# Minibinder design against a CopG family protein

The target was a ribbon-helix-helix CopG family protein from Rhodospirillales.

Target sequence: MPAKNRVPVTVWLRPEEKSEVVALARQARLSISDLVRRLATGRALPDVHRHEAVIALVKVNADQARLGNLLRMALSDADFKPPDGVTLERLFDTIRETQSILKTKIEEL

Starting binder sequence: EEEEEEDEEEEEEEEEEEEERQRDFWAFIPFAAYMQRVRLNLLVGLMTPKEVREEIKRAKAIVAKFKNKDFRKEGKYYIAALKELLKFMEQ

Backbone model:
Amino acid sequence: MPAKNRVPVTVWLRPEEKSEVVALARQARLSISDLVRRLATGRALPDVHRHEAVIALVKVNADQARLGNLLRMALSDADFKPPDGVTLERLFDTIRETQSILKTKIEEL
Amino acid sequence: EEEEEEDEEEEEEEEEEEEERQRDFWAFIPFAAYMQRVRLNLLVGLMTPKEVREEIKRAKAIVAKFKNKDFRKEGKYYIAALKELLKFMEQ
Repeated sequence: MPAKNRVPVTVWLRPEEKSEVVALARQARLSISDLVRRLATGRALPDVHRHEAVIALVKVNADQARLGNLLRMALSDADFKPPDGVTLERLFDTIRETQSILKTKIEEL
Repeated sequence: EEEEEEDEEEEEEEEEEEEERQRDFWAFIPFAAYMQRVRLNLLVGLMTPKEVREEIKRAKAIVAKFKNKDFRKEGKYYIAALKELLKFMEQ
């Protein structure tokens, strides 16, 4: 039984937009419906930019995952060594910190 | 002899390109990680549009130093993404 006083809403997304929304929901450990409801109802209707802010969060998340994957691939290559002065721990900490802030912001919505 | 000289020259060019790529990669990773934080901080209100515009100036200078064309293109992507977000936030 759906939650009290909830009605369906239909939205049409381009395939790439749907993939981004699914990825964000998975990372936040939310259903797509819960993610959309939190993002849509966490903002006053006068805040016309809230929807675009959601899209921006999704894009930051996708680029974050891509960056992490790129670094991991480079480190698996024996001939690809960081130069002196590059602290891998700080690089990964920076990436993880940004990811943590993203997750927290999504959960607040 | 001449063939060996051409092979040596080609190998030297490939080695130089690989060194350039790796040098740019290790400059690109911390740059991209920081740009992602700037994007997020602008979104959540921890940085102002004025502060972000200063970061874009700094980012342009960093990207201009990349010699590998792929990493220069990647750096420009992050700058463009941040500019687009600024445009959205200032509406």

All structures and effects on binding described here were computed, and none was tested by experiment.

1. The first variant changed binder glutamine 36 to serine, leucine 40 to phenylalanine and leucine 43 to phenylalanine. By the model, it was far less likely to bind than the starting design, the initial reference. Gln36 had hydrogen-bonded to the target's Gln64 and Val60 backbone, Leu40 had rested on its Ile101 and Leu102, and Leu43 on its Ala56 and Leu57. The rings may have been too bulky, but no reliable complex emerged to show it.

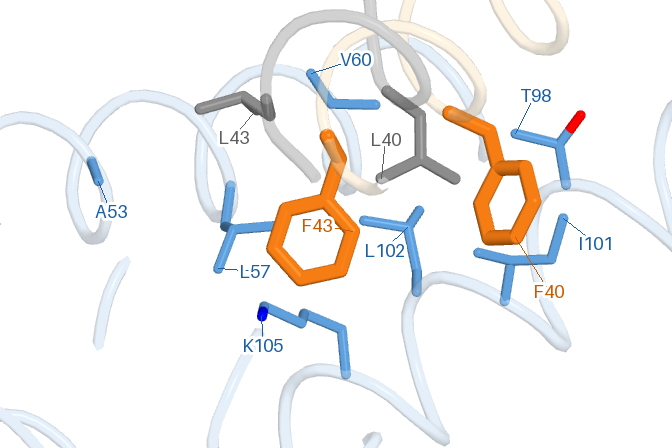
Leucines 40 and 43 to phenylalanine, laid onto the earlier design's pose, with old side chains gray, new ones orange and target residues, including Leu57, Ile101 and Leu102, blue. Here and below, any dashes link polar atoms that lie close in one sampled model; some don't hold up in repeat predictions, and the text doesn't count them.

2. Mutating glutamine 22 to methionine and glutamine 36 to phenylalanine sent computed binding sharply down. Binder Gln22 had touched target Phe80 and hydrogen-bonded to the backbone of target Asp79. Neither new side chain could reproduce glutamine's hydrogen bonds, but the binder's placement was too uncertain to tell whether that or added bulk mattered.

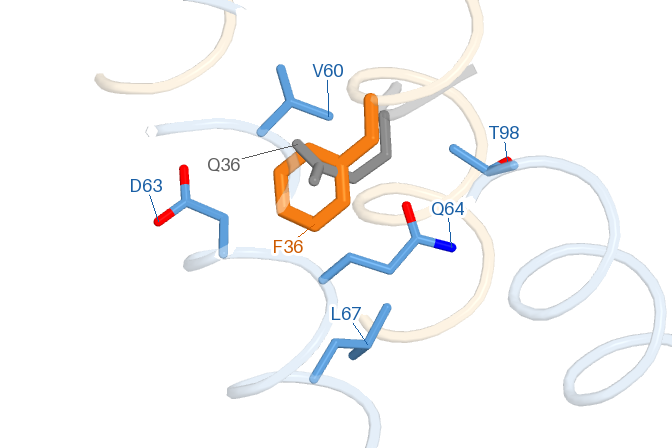
Glutamine 36 to phenylalanine, with target Val60, Asp63, Gln64 and Leu67.

3. The combination of glutamine 36 to lysine, arginine 37 to methionine and arginine 39 to leucine was predicted to be strongly deleterious. In the reference, binder Arg37 and Arg39 formed salt bridges with target Glu97 and Asp63, respectively. Removing that charge pairing was a plausible cost, though the variant gave no dependable structure.

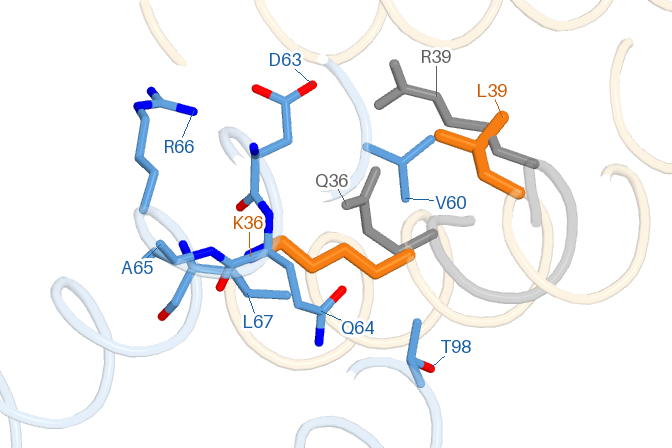
Glutamine 36 to lysine and arginine 39 to leucine, on the earlier pose, with target Val60, Asp63 and Gln64.

4. Changing phenylalanine 25 to methionine alone gave a variant far inferior by the score. The binder's ring had lain against target Ala74 and Phe80, and without it the model could not place the binder with confidence. A flexible chain was probably a poor substitute for a flat aromatic surface here.

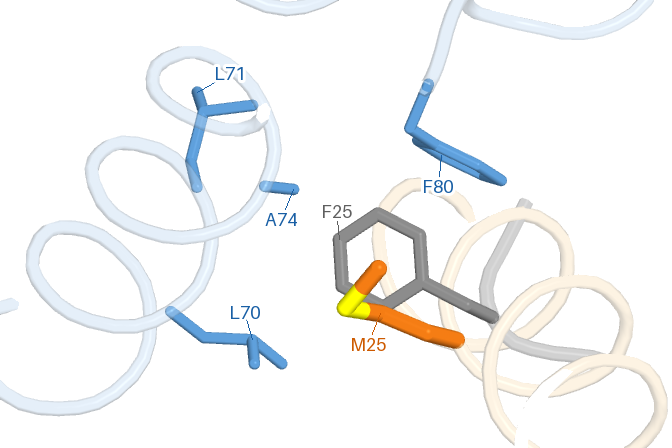
Phenylalanine 25 to methionine, with target Leu70, Ala74 and Phe80.

5. With tryptophan 26 to tyrosine and phenylalanine 88 to tryptophan, computed binding fell steeply. Binder Trp26 had nestled among target Leu71, Leu88 and the loop from Phe80 to Val86, hydrogen-bonding to the Lys81 backbone. Phe88, on the binder's third helix, had met target His49, Glu52 and Ala53. Keeping both positions aromatic was not enough to retain a credible complex.

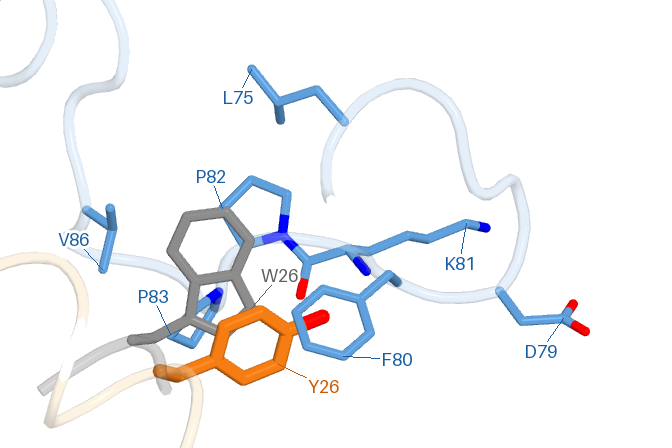
Tryptophan 26 to tyrosine, on the earlier pose, with target Phe80, Lys81 and Pro82.

6. A variant carrying tryptophan 26 to valine, arginine 39 to tryptophan and glutamine 91 to histidine was much less likely to bind, by the model. It gave up the large ring beside the target's loop and the charge facing target Asp63, and altered the binder's last residue, which had touched target His49. Its own contacts could not be trusted.

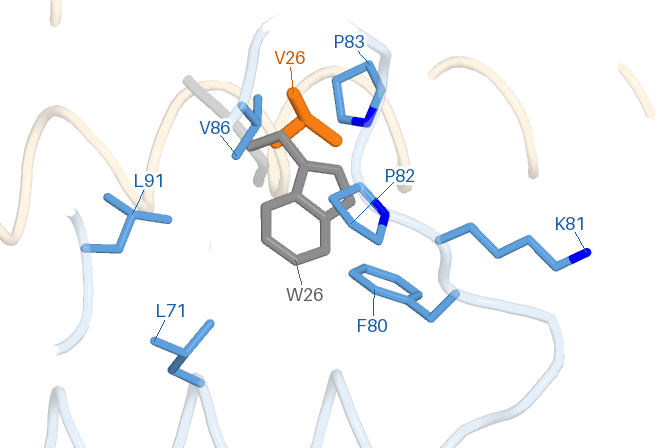
Tryptophan 26 to valine, on the earlier pose, with target Leu71, Phe80 and Pro82.

7. Mutating tryptophan 26 to glutamate, arginine 37 to tyrosine and arginine 39 to tyrosine was predicted to be highly deleterious. No convincing arrangement was found. Judging from the reference, the binder would have pushed a carboxylate into a largely nonpolar pocket while leaving target Glu97 and Asp63 without their salt bridges.

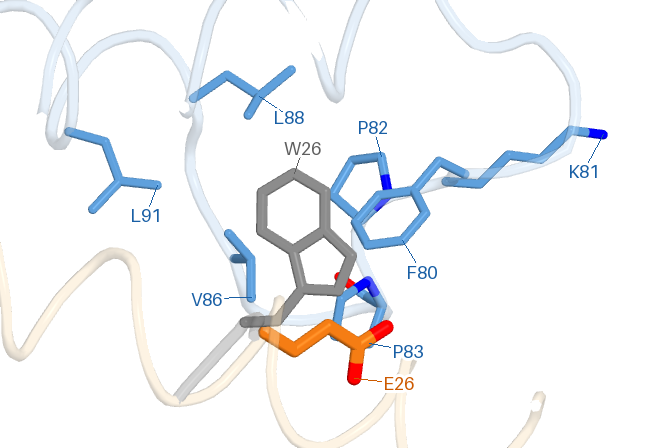
Tryptophan 26 to glutamate, on the earlier pose, with target Pro82, Val86 and Leu88.

8. Together, alanine 32 to arginine, leucine 40 to phenylalanine and leucine 85 to glutamate lowered computed binding greatly. Binder Ala32 had sat against target Leu67, and binder Leu85 had grazed target Ala56. Charges beside these nonpolar residues, or crowding at binder position 40, may have been responsible, but the docking was too uncertain to say.

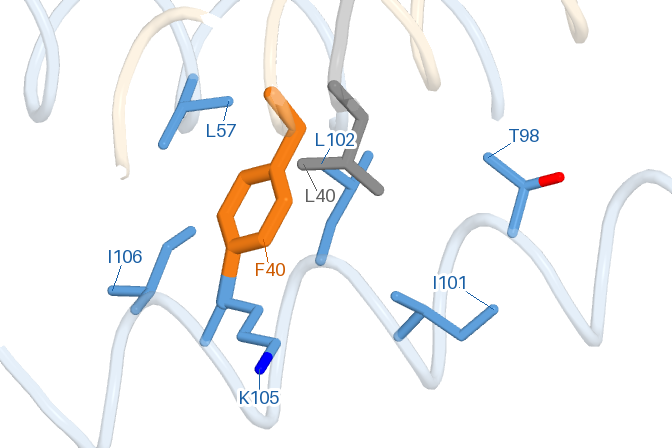
Leucine 40 to phenylalanine, with target Leu57, Ile101 and Leu102.

9. The pairing of leucine 40 to glutamine with phenylalanine 88 to threonine was far inferior by the score. Both mutations made a hydrophobic contact residue more polar, and the binder lost its well-defined position. An amide probably suited target Ile101 and Leu102 poorly, although its effect was not isolated.

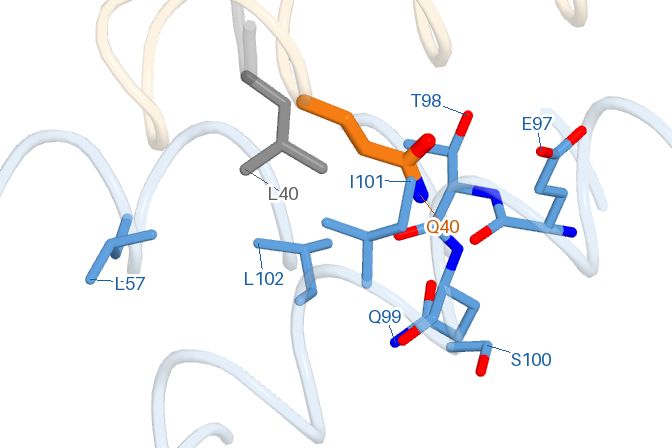
Leucine 40 to glutamine, on the earlier pose, with target Thr98, Ile101 and Leu102.

10. The single mutation of tyrosine 78 to histidine made binding far less likely, by the model. Binder Tyr78 had only brushed target Asp63, Arg66 and Leu67, and histidine made no consistent contact. Binder Gln36 also traded its hydrogen bonds with target Val60 and Gln64 for bonding to the Asp63 backbone. The tyrosine may have supported its neighbors, but these shifts did not explain so large a loss.

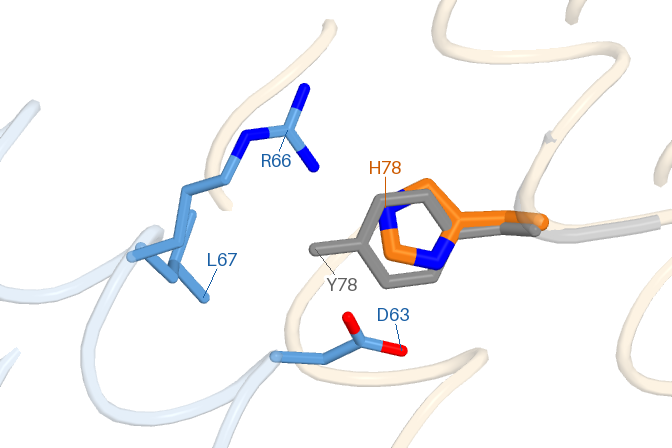
Tyrosine 78 to histidine, with target Asp63, Arg66 and Leu67.

11. Changing glutamate 18 to valine, phenylalanine 25 to leucine and arginine 39 to aspartate was predicted to be severely deleterious, so the starting design remained the reference. Binder Glu18 had scarcely reached target Phe80. With no reliable complex to inspect, the likelier causes were the missing ring at binder position 25 and a negative charge facing target Asp63.

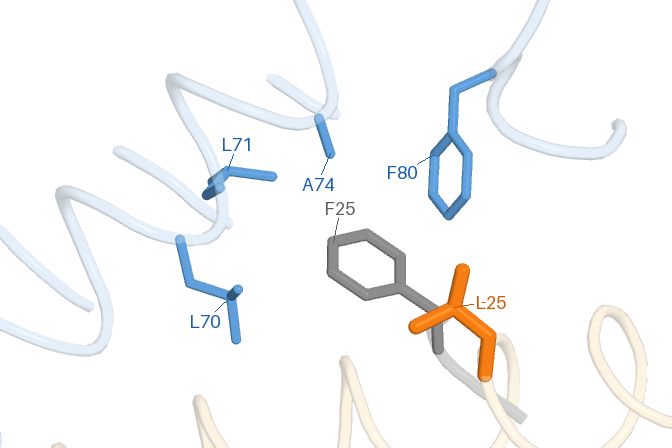
Phenylalanine 25 to leucine, on the earlier pose, with target Leu70, Ala74 and Phe80.

12. With glutamine 22 to valine and proline 30 to phenylalanine, computed binding went up, and this variant became the reference. Binder Val22 still touched target Phe80, without glutamine's hydrogen bond, while binder Phe30 reached target Val86 as well as Leu91. Binder Arg23 gained target Pro83, and binder Trp26 exchanged its packing on target Phe80 and Lys81 for Ala74, also losing its Lys81 hydrogen bond. Added nonpolar surface or the removal of a proline from the helix could have helped, but neither mutation was tested alone.

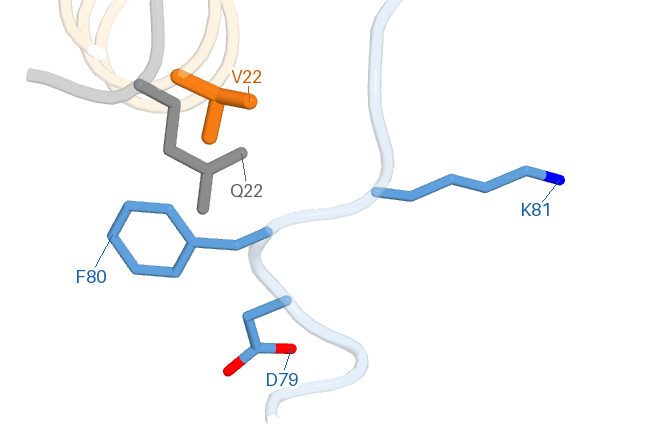
Glutamine 22 to valine, with target Asp79, Phe80 and Lys81.

13. Mutating glutamine 36 to isoleucine alone was predicted to be beneficial and was carried forward. In the reference, binder Gln36 had simply leaned on target Gln64, whereas isoleucine spanned Asp63, Gln64 and Leu67. Binder Arg37 shifted its packing from target Glu97 to Thr98. A compact, branched hydrocarbon apparently fitted this stretch of target helix well, despite the polar residues on it.

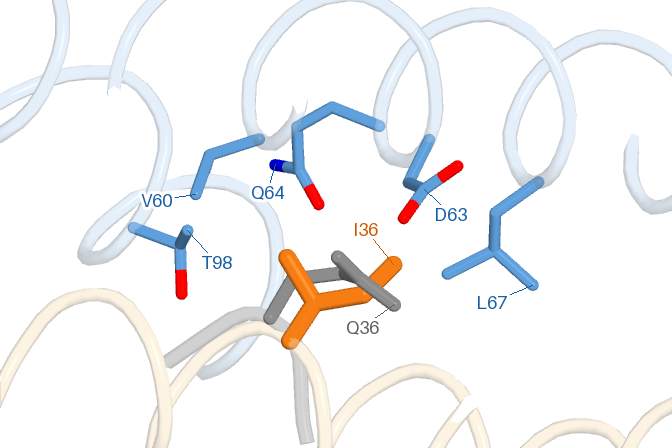
Glutamine 36 to isoleucine, with target Asp63, Gln64 and Leu67.

14. A variant with valine 22 to glutamine, isoleucine 36 to glutamine and arginine 72 to lysine was inferior by the score and was set aside. The restored Gln22 hydrogen-bonded to the target backbone at Asp79 and Lys81, and Gln36 to target Val60 and Gln64. Binder position 72 had no lasting contact either way. The hydrogen bonds seemed not to repay the loss of isoleucine's broader packing.

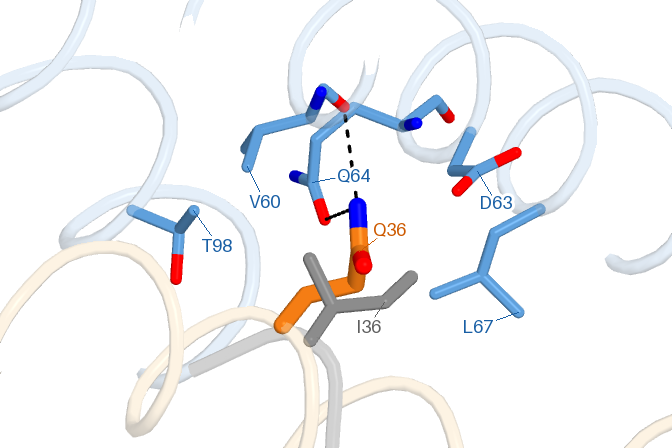
Isoleucine 36 to glutamine, with target Val60, Gln64 and Leu67.

15. On its own, tryptophan 26 to tyrosine drove computed binding far down. Binder Trp26 had contacted target Leu71, Ala74, Pro82, Pro83 and Leu88 and hydrogen-bonded to the Phe80 backbone. With tyrosine, the model found no trustworthy placement. This suggested that the pocket needed the size and shape of the indole, and perhaps its ring NH.

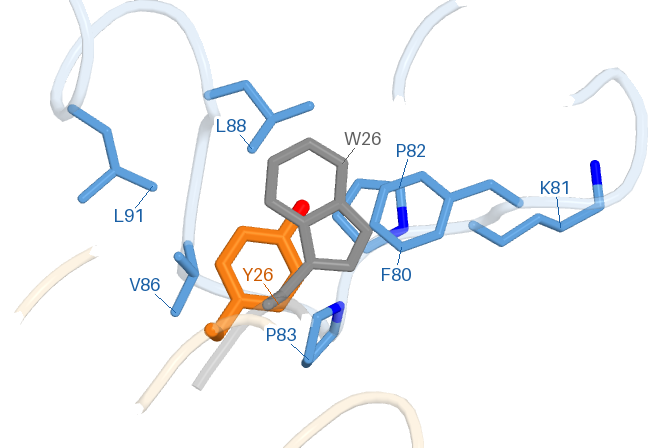
Tryptophan 26 to tyrosine, with target Phe80, Pro82, Pro83 and Leu88.

16. Combining glutamate 2 to asparagine, isoleucine 29 to methionine and phenylalanine 88 to methionine gave a new reference that was more likely to bind, by the model. Binder Met29 kept target Leu67 and Leu70 and reached Leu71 in place of Leu91. Nearby, binder Phe25, Trp26 and Phe30 gained target Leu70, Leu91 and Leu88, respectively, though Trp26 left Pro83 and Phe30 left Val86. Binder Met88 kept target Glu52 but lost His49, and binder position 2 stayed out of steady contact. A better fit along the target's leucines was a plausible explanation, though no single mutation could be credited.

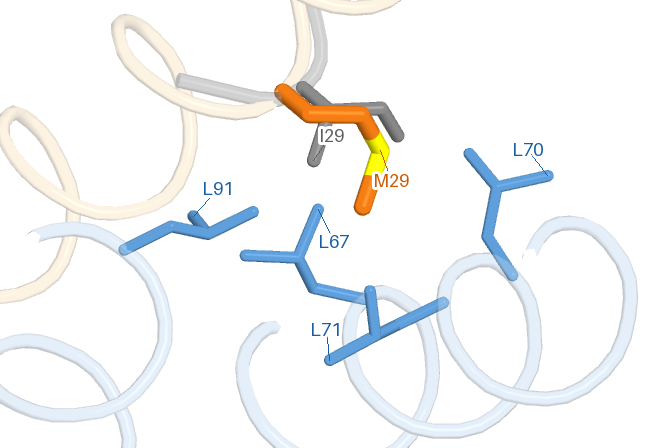
Isoleucine 29 to methionine, with target Leu67, Leu70, Leu71 and Leu91.

17. Changing phenylalanine 30 to histidine and methionine 89 to lysine was predicted to be roughly neutral, and the reference stood. Binder His30 kept target Leu91, lost Leu88 and Arg90, and hydrogen-bonded to the Thr87 backbone. Binder Trp26 picked up target Val86, and binder Met29 target Leu91, so gains may have offset losses. Neither residue at binder position 89 engaged the target consistently.

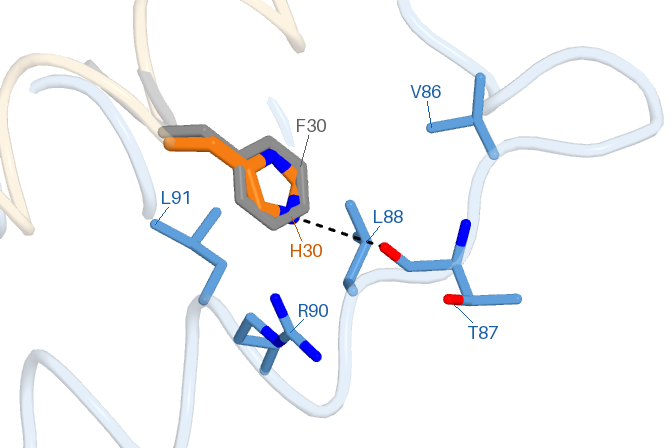
Phenylalanine 30 to histidine, with target Thr87, Leu88, Arg90 and Leu91.

18. With arginine 23 to lysine and phenylalanine 25 to isoleucine, computed binding went down, and neither was kept. Binder Lys23 still met target Pro83 but lacked arginine's hydrogen bond to the Asp84 backbone. Binder Ile25 held target Phe80 without reaching Leu70 or Ala74. Other contacts rearranged, with binder Phe28 taking up target Leu70, but apparently did not compensate.

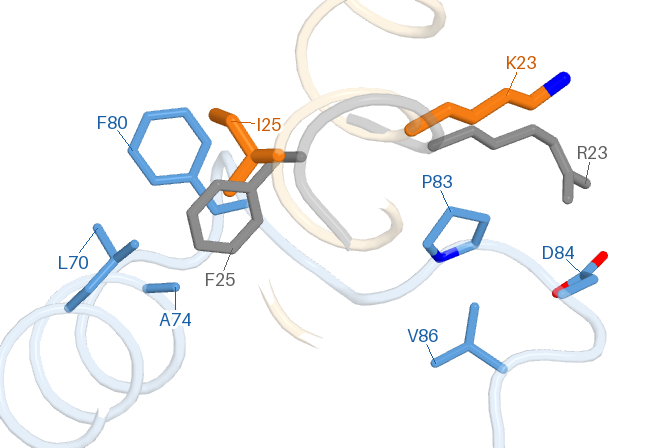
Phenylalanine 25 to isoleucine and arginine 23 to lysine, with target Leu70, Phe80, Pro83 and Asp84.

19. A variant bearing glutamate 19 to methionine, arginine 21 to serine and phenylalanine 25 to glutamine was far inferior by the score. Binder Met19 lost glutamate's contact with target Pro83, and position 21 had no stable partner before or after. Binder Gln25 retained only target Phe80, while binder Phe30, Ala32 and Leu40 lost target Leu88, Leu67 and Val60, respectively, despite gains elsewhere. Losing Phe25 was the likeliest cause, given how its other replacements had fared.

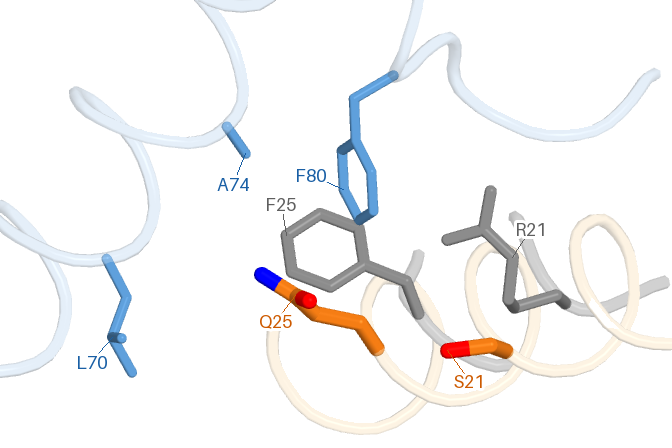
Phenylalanine 25 to glutamine and arginine 21 to serine, with target Leu70, Ala74 and Phe80.

The best design overall was variant 16, which was far superior to the start by the score and had a confidently modeled interface. It carried glutamate 2 to asparagine, glutamine 22 to valine, isoleucine 29 to methionine, proline 30 to phenylalanine, glutamine 36 to isoleucine and phenylalanine 88 to methionine.

Final binder sequence: ENEEEEDEEEEEEEEEEEEERVRDFWAFMFFAAYMIRVRLNLLVGLMTPKEVREEIKRAKAIVAKFKNKDFRKEGKYYIAALKELLKMMEQ

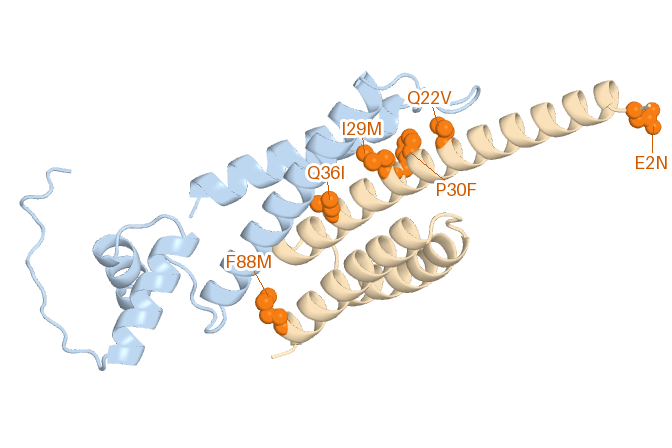
The whole final complex, with the target pale blue, the binder pale orange and side chains that differ from the start as orange spheres.

The predictions favored a binder whose first helix laid a long nonpolar face against the target. The clearest preferences were for Phe25, against target Leu70, Ala74 and Phe80, and Trp26, between the target's leucines and the loop around Pro82. Binder position 36 did best with a compact hydrophobic residue, isoleucine, against target Asp63, Gln64 and Leu67. The binder's Val22, Met29 and Phe30 extended this face, though they were supported only in combinations, and histidine appeared tolerable at position 30.

The favored design also kept binder Leu40 against target Ile101 and Leu102, Leu43 against target Ala56 and Leu57, and a small Ala32 beside target Leu67. Binder Arg37, Arg39 and Glu74 paired with the opposite charges of target Glu97, Asp63 and Arg66, and binder Tyr77 and Tyr78 met target Asp63. Of these binder residues, only Tyr78 was mutated alone, and Glu74 and Tyr77 were never varied.

The model argued most directly against replacing binder Phe25 or Trp26, or putting histidine at 78. On the weaker evidence of combined mutations, it disfavored removing the salt-bridging arginines, placing phenylalanine at 36, 40 or 43, and introducing charged or polar groups at 32 or 40. Across these variants, well-fitted nonpolar packing tracked predicted binding better than additional hydrogen bonds did.